# Editing a minibinder against a DUF6155 family protein

The surface this binder covers, on a DUF6155 family protein from Runella sp., is a patch of aromatic and leucine side chains bordered by charged ones.

Target: MAKQKLSDLKKYLVTLDEEALREEVLKLFSKFSQVQAHYAQEFMSETERKNNLDAYKKKIRGQFWTSTGNRRKKINYREIRRLLSEFENVSLFPYELTDLILYRVEVATEYASLMRGMTEVGYNAAHKSFEKALALMDEHKLGDYFQVRCEALFKFKYLDGWYVSLLKEAFKRYFV

Starting binder, 63 residues: DFDDALSEVIRAGIRDFNEFMRVMIPIIVKYSGGDSDEFHRLYYKAYEAFRRYLRRRGLRLRR

Predicted starting complex, target first:
């Protein structure tokens, strides 16, 4: 299915001259936010990148807390995964992605601390994200930059001990 | 200083952005002194220098 539609698109594009190809790209850019996001990485200023990362952090936090600070009773883990994947697909800088994934872990851990617990599903999802963040830190030499934030996760109170053990075990595989 | 270190790494001729940044990250951490805003500034400065270097050589950025 996708290969046949790609083949049809290729045949169409061969019929277009340079100006028409530019117009096609500009039409796609004007119509689709995903295309806008794709090219935004080329054009984003330093400040715009920081604001974009902060916007995603706000969206992640919003999955755990309402805008008025009330806890959410049901956590939409599918939406959290969607937000992280969306950022990963358009992010140019590995440290930005690492920062966001670690923030997702921080928010979930803070939530569990304040609620004096979380579901096993919730803890396991946070732990998987922590492992991904650690792997990115190792791959991109970001360990020293993020170490203090990682260690701060172990200081939250009222967490289930097995969760803290999972975080510490993962951390020790990457840090001495 | 940071600019001298950046120039040295650029002269090494690394074409892959992630490979380039793996070399630069320890240097960025050193000169940022633990400040998140300074880390971001130096990271972006290194990115822009790398991008200019590739463009002058007719090379494409690799992710």
């Amino acid at each position: 299915m996708a290969k046949q539609k790609l083949s049809d698109l290729k045949k169409y594009l061969v019929t277009l001259d340079e100006e028409a190809l530019r117009e096609e790209v500009l039409k796609l850019f004007s119509k689709f936010s995903q295309v806008q996001a794709h090219y935004a990485q080329e054009f984003m200023s330093e400040t715009e990148r920081k604001n974009n990362l902060d916007a995603y952090k706000k969206k992640i936090r919003g999955q755990f807390w309402t805008s008025t600070g009330n806890r959410r009773k049901k956590i939409n883990y599918r939406e959290i995964r969607r937000l992280l994947s969306e950022f990963e697909n358009v992010s140019l800088f590995p440290y930005e992605l690492t920062d966001l994934i670690l923030y997702r872990v921080e928010v979930a851990t803070e939530y569990a601390s304040l609620m004096r617990g979380m579901t096993e599903v919730g803890y396991n999802a946070a732990h998987k994200s922590f492992e991904k963040a650690l792997a990115l830190m190792d791959e991109h030499k970001l360990g020293d930059y993020f170490q203090v934030r990682c260690e701060a996760l172990f200081k939250f109170k009222y967490l289930d001990g097995w969760y803290v053990s999972l975080l510490k075990e993962a951390f020790k595989r990457y840090f001495v | 200083d940071f600019d001298d270190a950046l120039s040295e790494v650029i002269r090494a001729g690394i074409r892959d952005f992630n490979e380039f940044m793996r070399v630069m990250i320890p240097i960025i951490v050193k000169y940022s002194g633990g400040d998140s805003d300074e880390f971001h500034r130096l990271y972006y400065k290194a990115y822009e220098a790398f991008r200019r270097y590739l463009r002058r050589r007719g090379l494409r950025l690799r992710r």

Binder helix 3 lies across target L92, F93, Y95 and Y145, reaching toward E42 and E46. Helix 2 meets target F93 and E139 through L142, and the binder's tail rests against L92.

All structures here are computed, as is every verdict on whether binding rises, falls or holds. Each design is compared with the template, the best design so far, which changes only where stated. Edited residues always belong to the binder.

## Design 1: Y44F and Y47S

Y44 touches target S45, E46 and F93, while Y47 rests on L92 and F93. Predicted binding is weaker. F44 keeps its neighbors and adds target R49, but S47 loses L92, suggesting that serine is too small for this hydrophobic spot.

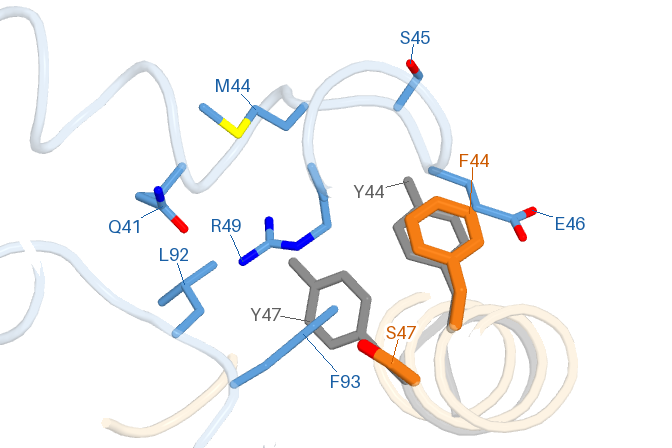
Y44F and Y47S near target E46, R49, L92 and F93, with old side chains gray, new ones orange and target residues blue. Each close-up shows one of several predicted models, with close polar atoms joined by dashes; only those that persist from model to model count as bonds in the text.

## Design 2: S36F and Y43L

S36 hydrogen-bonds to target Y145, and Y43 packs against F93 and Y95. Together the edits weaken predicted binding. F36 lies against target Y95 and Y145, and L43 keeps both partners, but helix 2 loses contact with H140. Leucine may suit the aromatic pair less well than a flat ring.

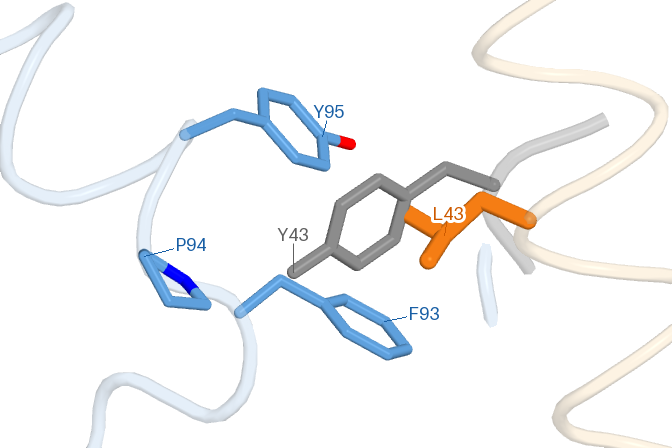
Y43L beside target F93, P94 and Y95.

## Design 3: H40R and Y43W

H40 touches target Y95, which Y43 also contacts along with F93. The model predicts weaker binding. W43 keeps its partners, whereas R40 leaves Y95 for target K50, where like charges may repel.

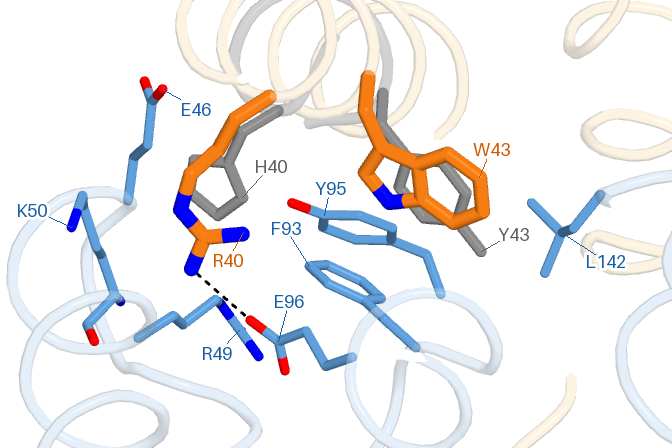
H40R and Y43W with target K50, F93 and Y95.

## Design 4: F39V and H40N

Both old residues contact target Y95, and F39 also meets Y145. Predicted binding is far weaker, with no reliable placement of the binder. Valine probably cannot span the two tyrosines, though N40 may contribute.

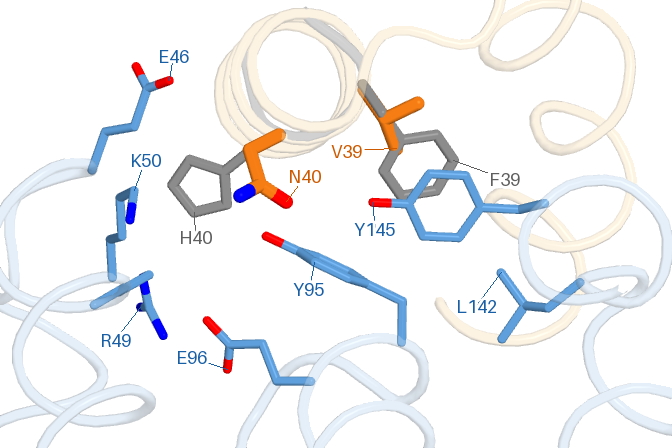
F39V and H40N laid onto the earlier pose, near target K50, Y95 and Y145.

## Design 5: R22Q and I25D

R22 lies along target E139, H140 and K141, and I25 against K141 and L142. Binding is predicted to be much weaker. Q22 only grazes E139 and H140, while D25 sits on H140 and L142. A charge against leucine is a plausible cost, as is losing arginine's reach.

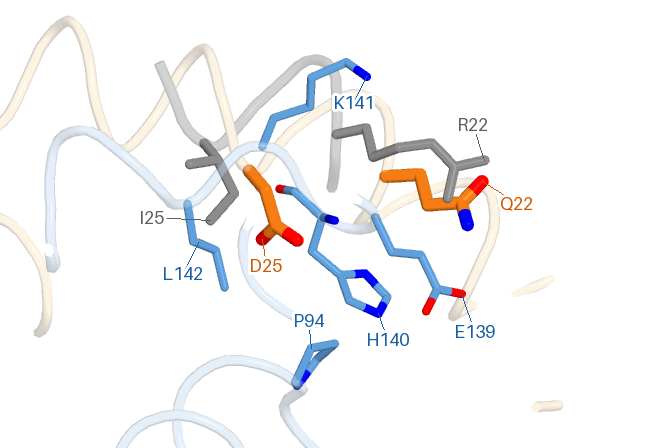
R22Q and I25D beside target E139, H140, K141 and L142.

## Design 6: D37E and Y43P

D37 has no lasting target contact, while Y43 lies on target F93 and Y95. Predicted binding weakens sharply, and the complex becomes uncertain. Proline is the likelier cause, since it removes the aromatic ring and disrupts helical hydrogen bonding.

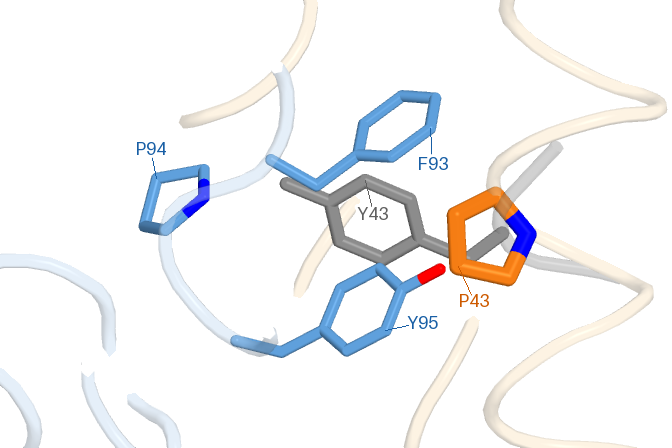
Y43P next to target F93, P94 and Y95.

## Design 7: R41K and Y44W

R41 only brushes target E46, and Y44 meets S45, E46 and F93. Predicted binding is essentially unchanged. K41 stays peripheral and W44 adds target R49, so position 44 seems to have room for a larger ring.

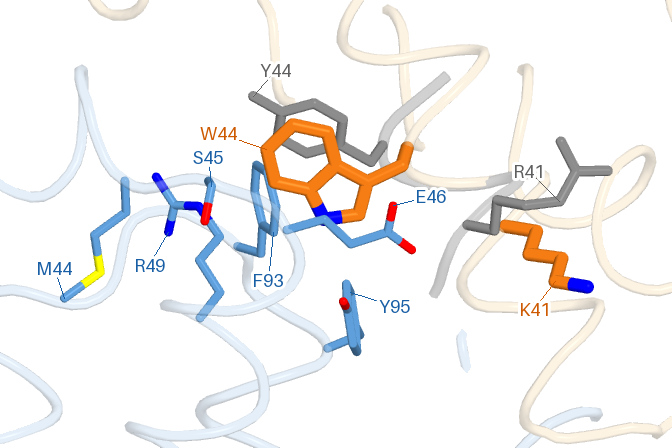
R41K and Y44W near target E46, R49 and F93.

## Design 8: F39Y and Y47M

F39 packs against target Y95 and Y145, and Y47 against L92 and F93. The result is far weaker predicted binding, without a trustworthy pose. A hydroxyl may fit poorly at 39, or flexible methionine may be a poor substitute for the ring at 47.

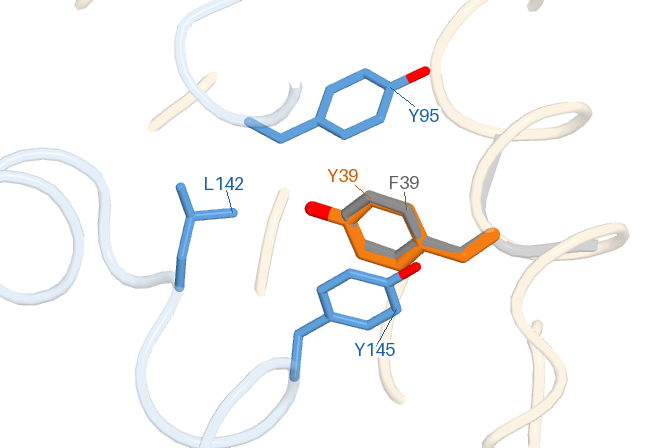
F39Y laid onto the earlier pose, beside target Y95, L142 and Y145.

## Design 9: F17Y and Y47A

F17 and Y47 both touch target F93, and Y47 also covers L92. Predicted binding is much weaker, and the model cannot place the binder with confidence. Disturbing two of F93's partners at once may be too much.

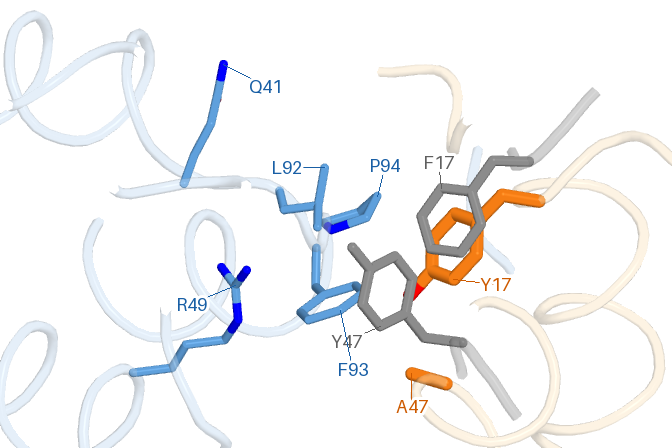
F17Y and Y47A around target L92, F93 and P94.

## Design 10: N18V and Y43M

N18 contacts target H140, and Y43 contacts F93 and Y95. This pair greatly weakens predicted binding. V18 scarcely reaches H140, M43 keeps both partners, and binder R22 gains a salt bridge to target E139. The contacts don't explain so large a drop, though the ring at 43 may be missed.

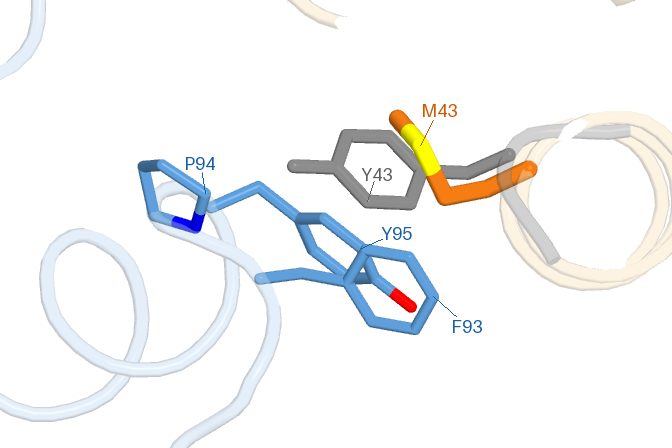
Y43M against target F93, P94 and Y95.

## Design 11: F17Y and R63Q

F17 touches target F93, while R63 rests on L92 and hydrogen-bonds to the S91 backbone. Predicted binding comes out weaker. Y17 still meets F93, but Q63 holds no steady contact, suggesting that arginine helps secure the tail.

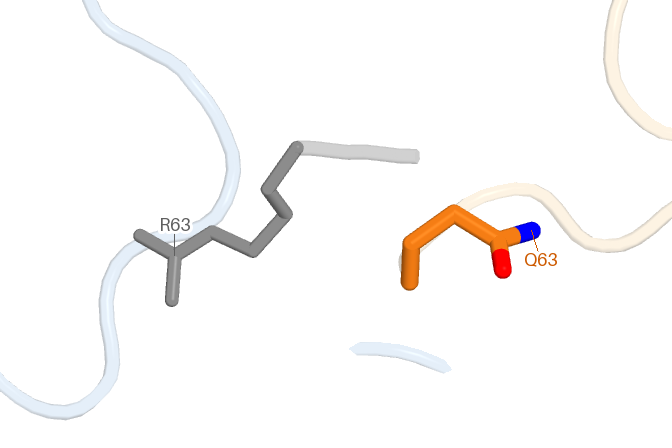
R63Q, with the old binder laid onto the new pose and no target residue near enough to draw.

## Design 12: Y44F and Y47A

Y44 borders target S45, E46 and F93, and Y47 covers L92 and F93. The prediction is weaker binding. F44 trades F93 for R49, and A47 loses L92. As with serine, a small residue at 47 seems to leave this hydrophobic surface uncovered.

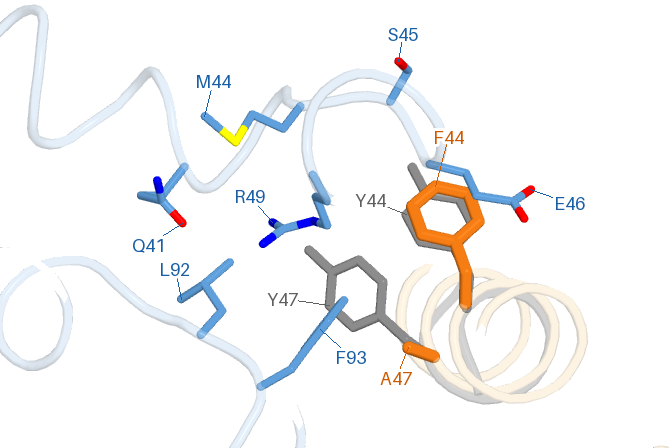
Y44F and Y47A near target E46, R49, L92 and F93.

## Design 13: I25M and S36T

I25 lies against target K141 and L142, and S36 hydrogen-bonds to Y145. Predicted binding holds about level. M25 offers similar nonpolar packing, while T36 hardly reaches Y145, so that hydrogen bond appears dispensable.

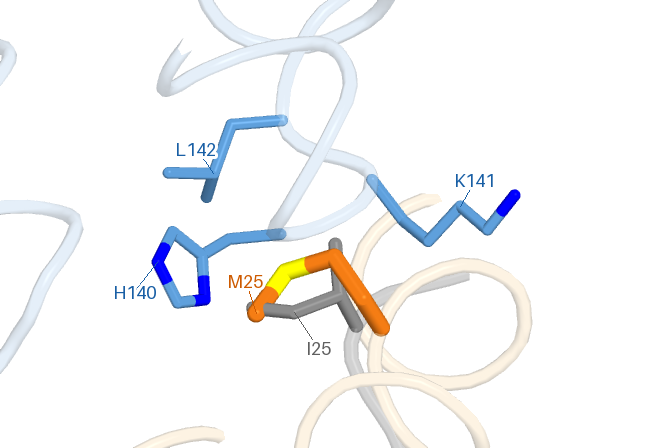
I25M beside target H140, K141 and L142.

## Design 14: H40D and Y44F

H40 touches target Y95, and Y44 touches S45, E46 and F93. Predicted binding is stronger, and this becomes the template. D40 hydrogen-bonds to Y95 and lies against target K50, whose charge may favor it, while F44 adds R49. Either edit could be responsible. F44's presence here also points to position 47 as the trouble in designs 1 and 12.

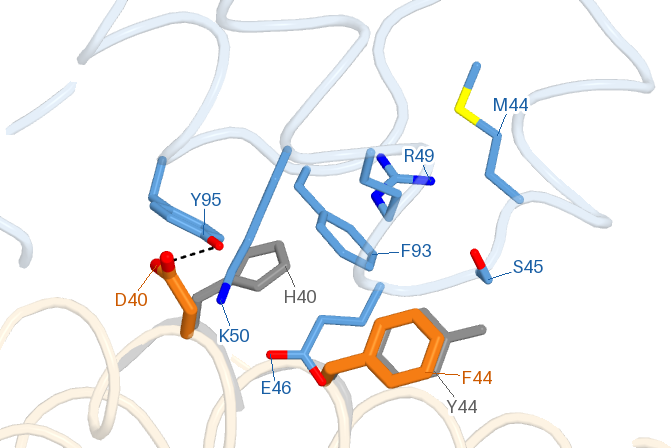
H40D and Y44F with target R49, K50, F93 and Y95.

## Design 15: F39N and Y47E

F39 meets target Y95 and Y145. Y47 covers L92 and F93 and, in this template, hydrogen-bonds to the E42 backbone. Predicted binding is far weaker, and no dependable pose emerges. Both edits put polar groups where rings packed, probably spoiling the hydrophobic center.

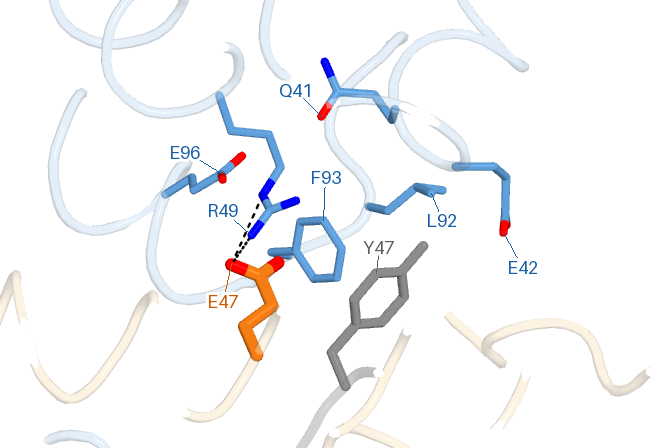
Y47E near target E42, L92 and F93.

## Design 16: D40H and R41S

D40 touches target K50 and hydrogen-bonds to Y95, while R41 skims E46. The model predicts stronger binding, making this the template. The restored H40 keeps those contacts, packs against E46 and hydrogen-bonds to its backbone. S41 remains marginal, and binder R63 gains backbone hydrogen bonds to target H38 and V90.

Only Y44F and R41S now differ from the start, so aspartate at 40 is not needed for a gain. Histidine may bridge its neighbors better, but S41 changes alongside it.

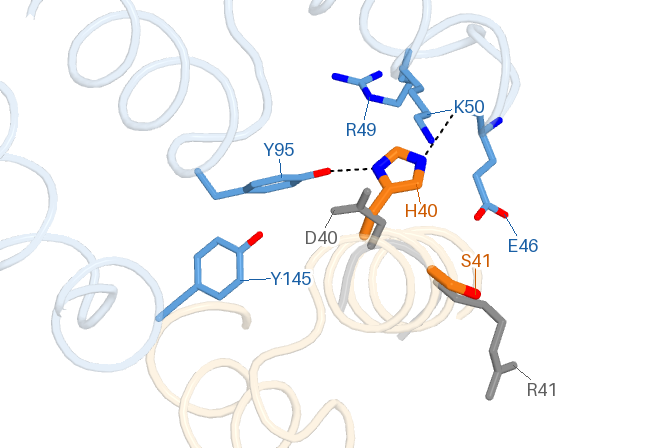
D40H and R41S beside target E46, K50 and Y95.

## Design 17: F39K and R51D

F39 packs against target Y95 and Y145, and R51 hydrogen-bonds to the E42 backbone. Predicted binding becomes far weaker, leaving the pose in doubt. Lysine brings charge into an aromatic site, and aspartate may be repelled by E42.

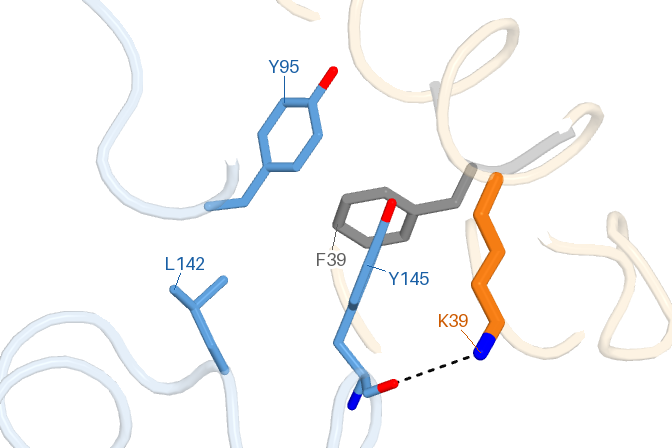
F39K among target Y95, L142 and Y145.

## Design 18: Y47W and R51K

Y47 covers target L92 and F93, and both it and R51 hydrogen-bond to the E42 backbone. Predicted binding strengthens, and both edits enter the template. W47 gives up its hydrogen bond but packs against E42, L92 and F93, while K51 keeps its own. Binder R63 leaves L92 and forms a salt bridge with E42. The broader ring plausibly covers more surface, though its effect is not isolated.

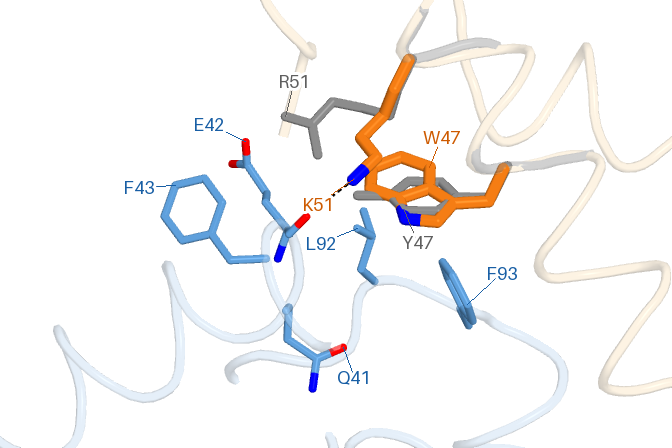
Y47W and R51K near target E42, L92 and F93.

## Design 19: W47S and R63Y

W47 rests on target E42, L92 and F93, while R63 hydrogen-bonds to H38 and V90 and pairs with E42. Binding is predicted to be weaker. S47 retains only F93. Y63 touches L92 and hydrogen-bonds to E42, but binder L61 loses both. Reduced packing and the missing salt bridge probably each matter.

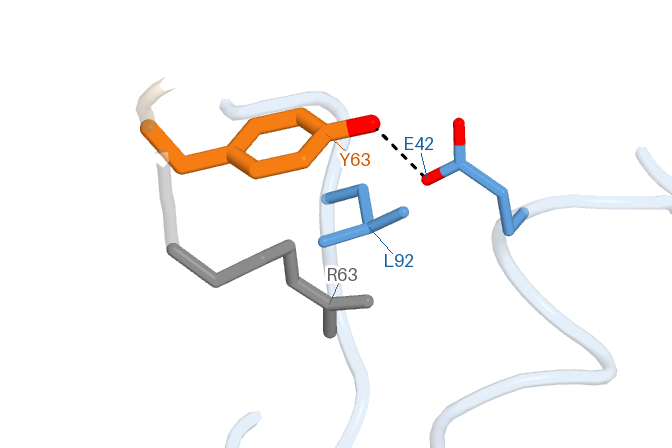
R63Y near target E42 and L92, with the old binder laid onto the new pose.

## What this target wants

Design 18 is the best overall, carrying R41S, Y44F, Y47W and R51K. Its modelled interface is confident, and its predicted binding is far stronger than the starting binder's.

Final binder: DFDDALSEVIRAGIRDFNEFMRVMIPIIVKYSGGDSDEFHSLYFKAWEAFKRYLRRRGLRLRR

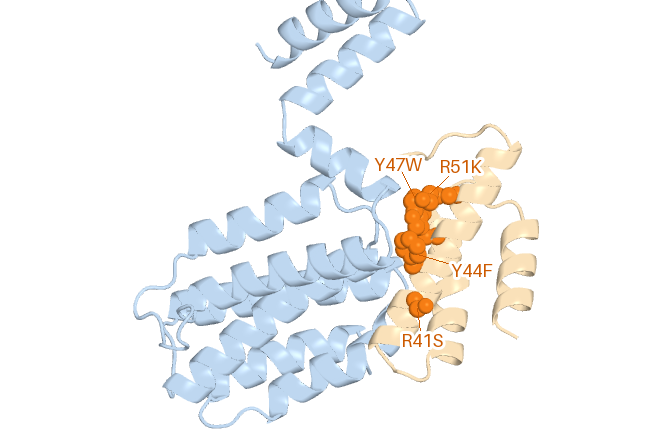
The final complex, with the target pale blue, the binder pale orange and side chains that differ from the start as orange spheres.

The predictions favor an aromatic face on binder helix 3: F39 against target Y95 and Y145, Y43 against F93 and Y95, F44 between E46, R49 and F93, and W47 over L92 and F93. Every design that replaces F39 loses a reliable pose, and every one that replaces Y43 or removes the ring at 47 has weaker predicted binding, though always alongside a second edit.

Around that face, the predictions favor F17 on target F93, a nonpolar residue at 25 against L142, and a hydrogen-bonding residue at 40 beside Y95. Positive side chains at 51 and 63 suit the region around target E42, and the best design keeps N18 and R22 against H140. Positions 36 and 41 appear more forgiving. The changes to avoid are small or charged residues in the aromatic face, proline within helix 3, aspartate against target L142 and arginine beside target K50.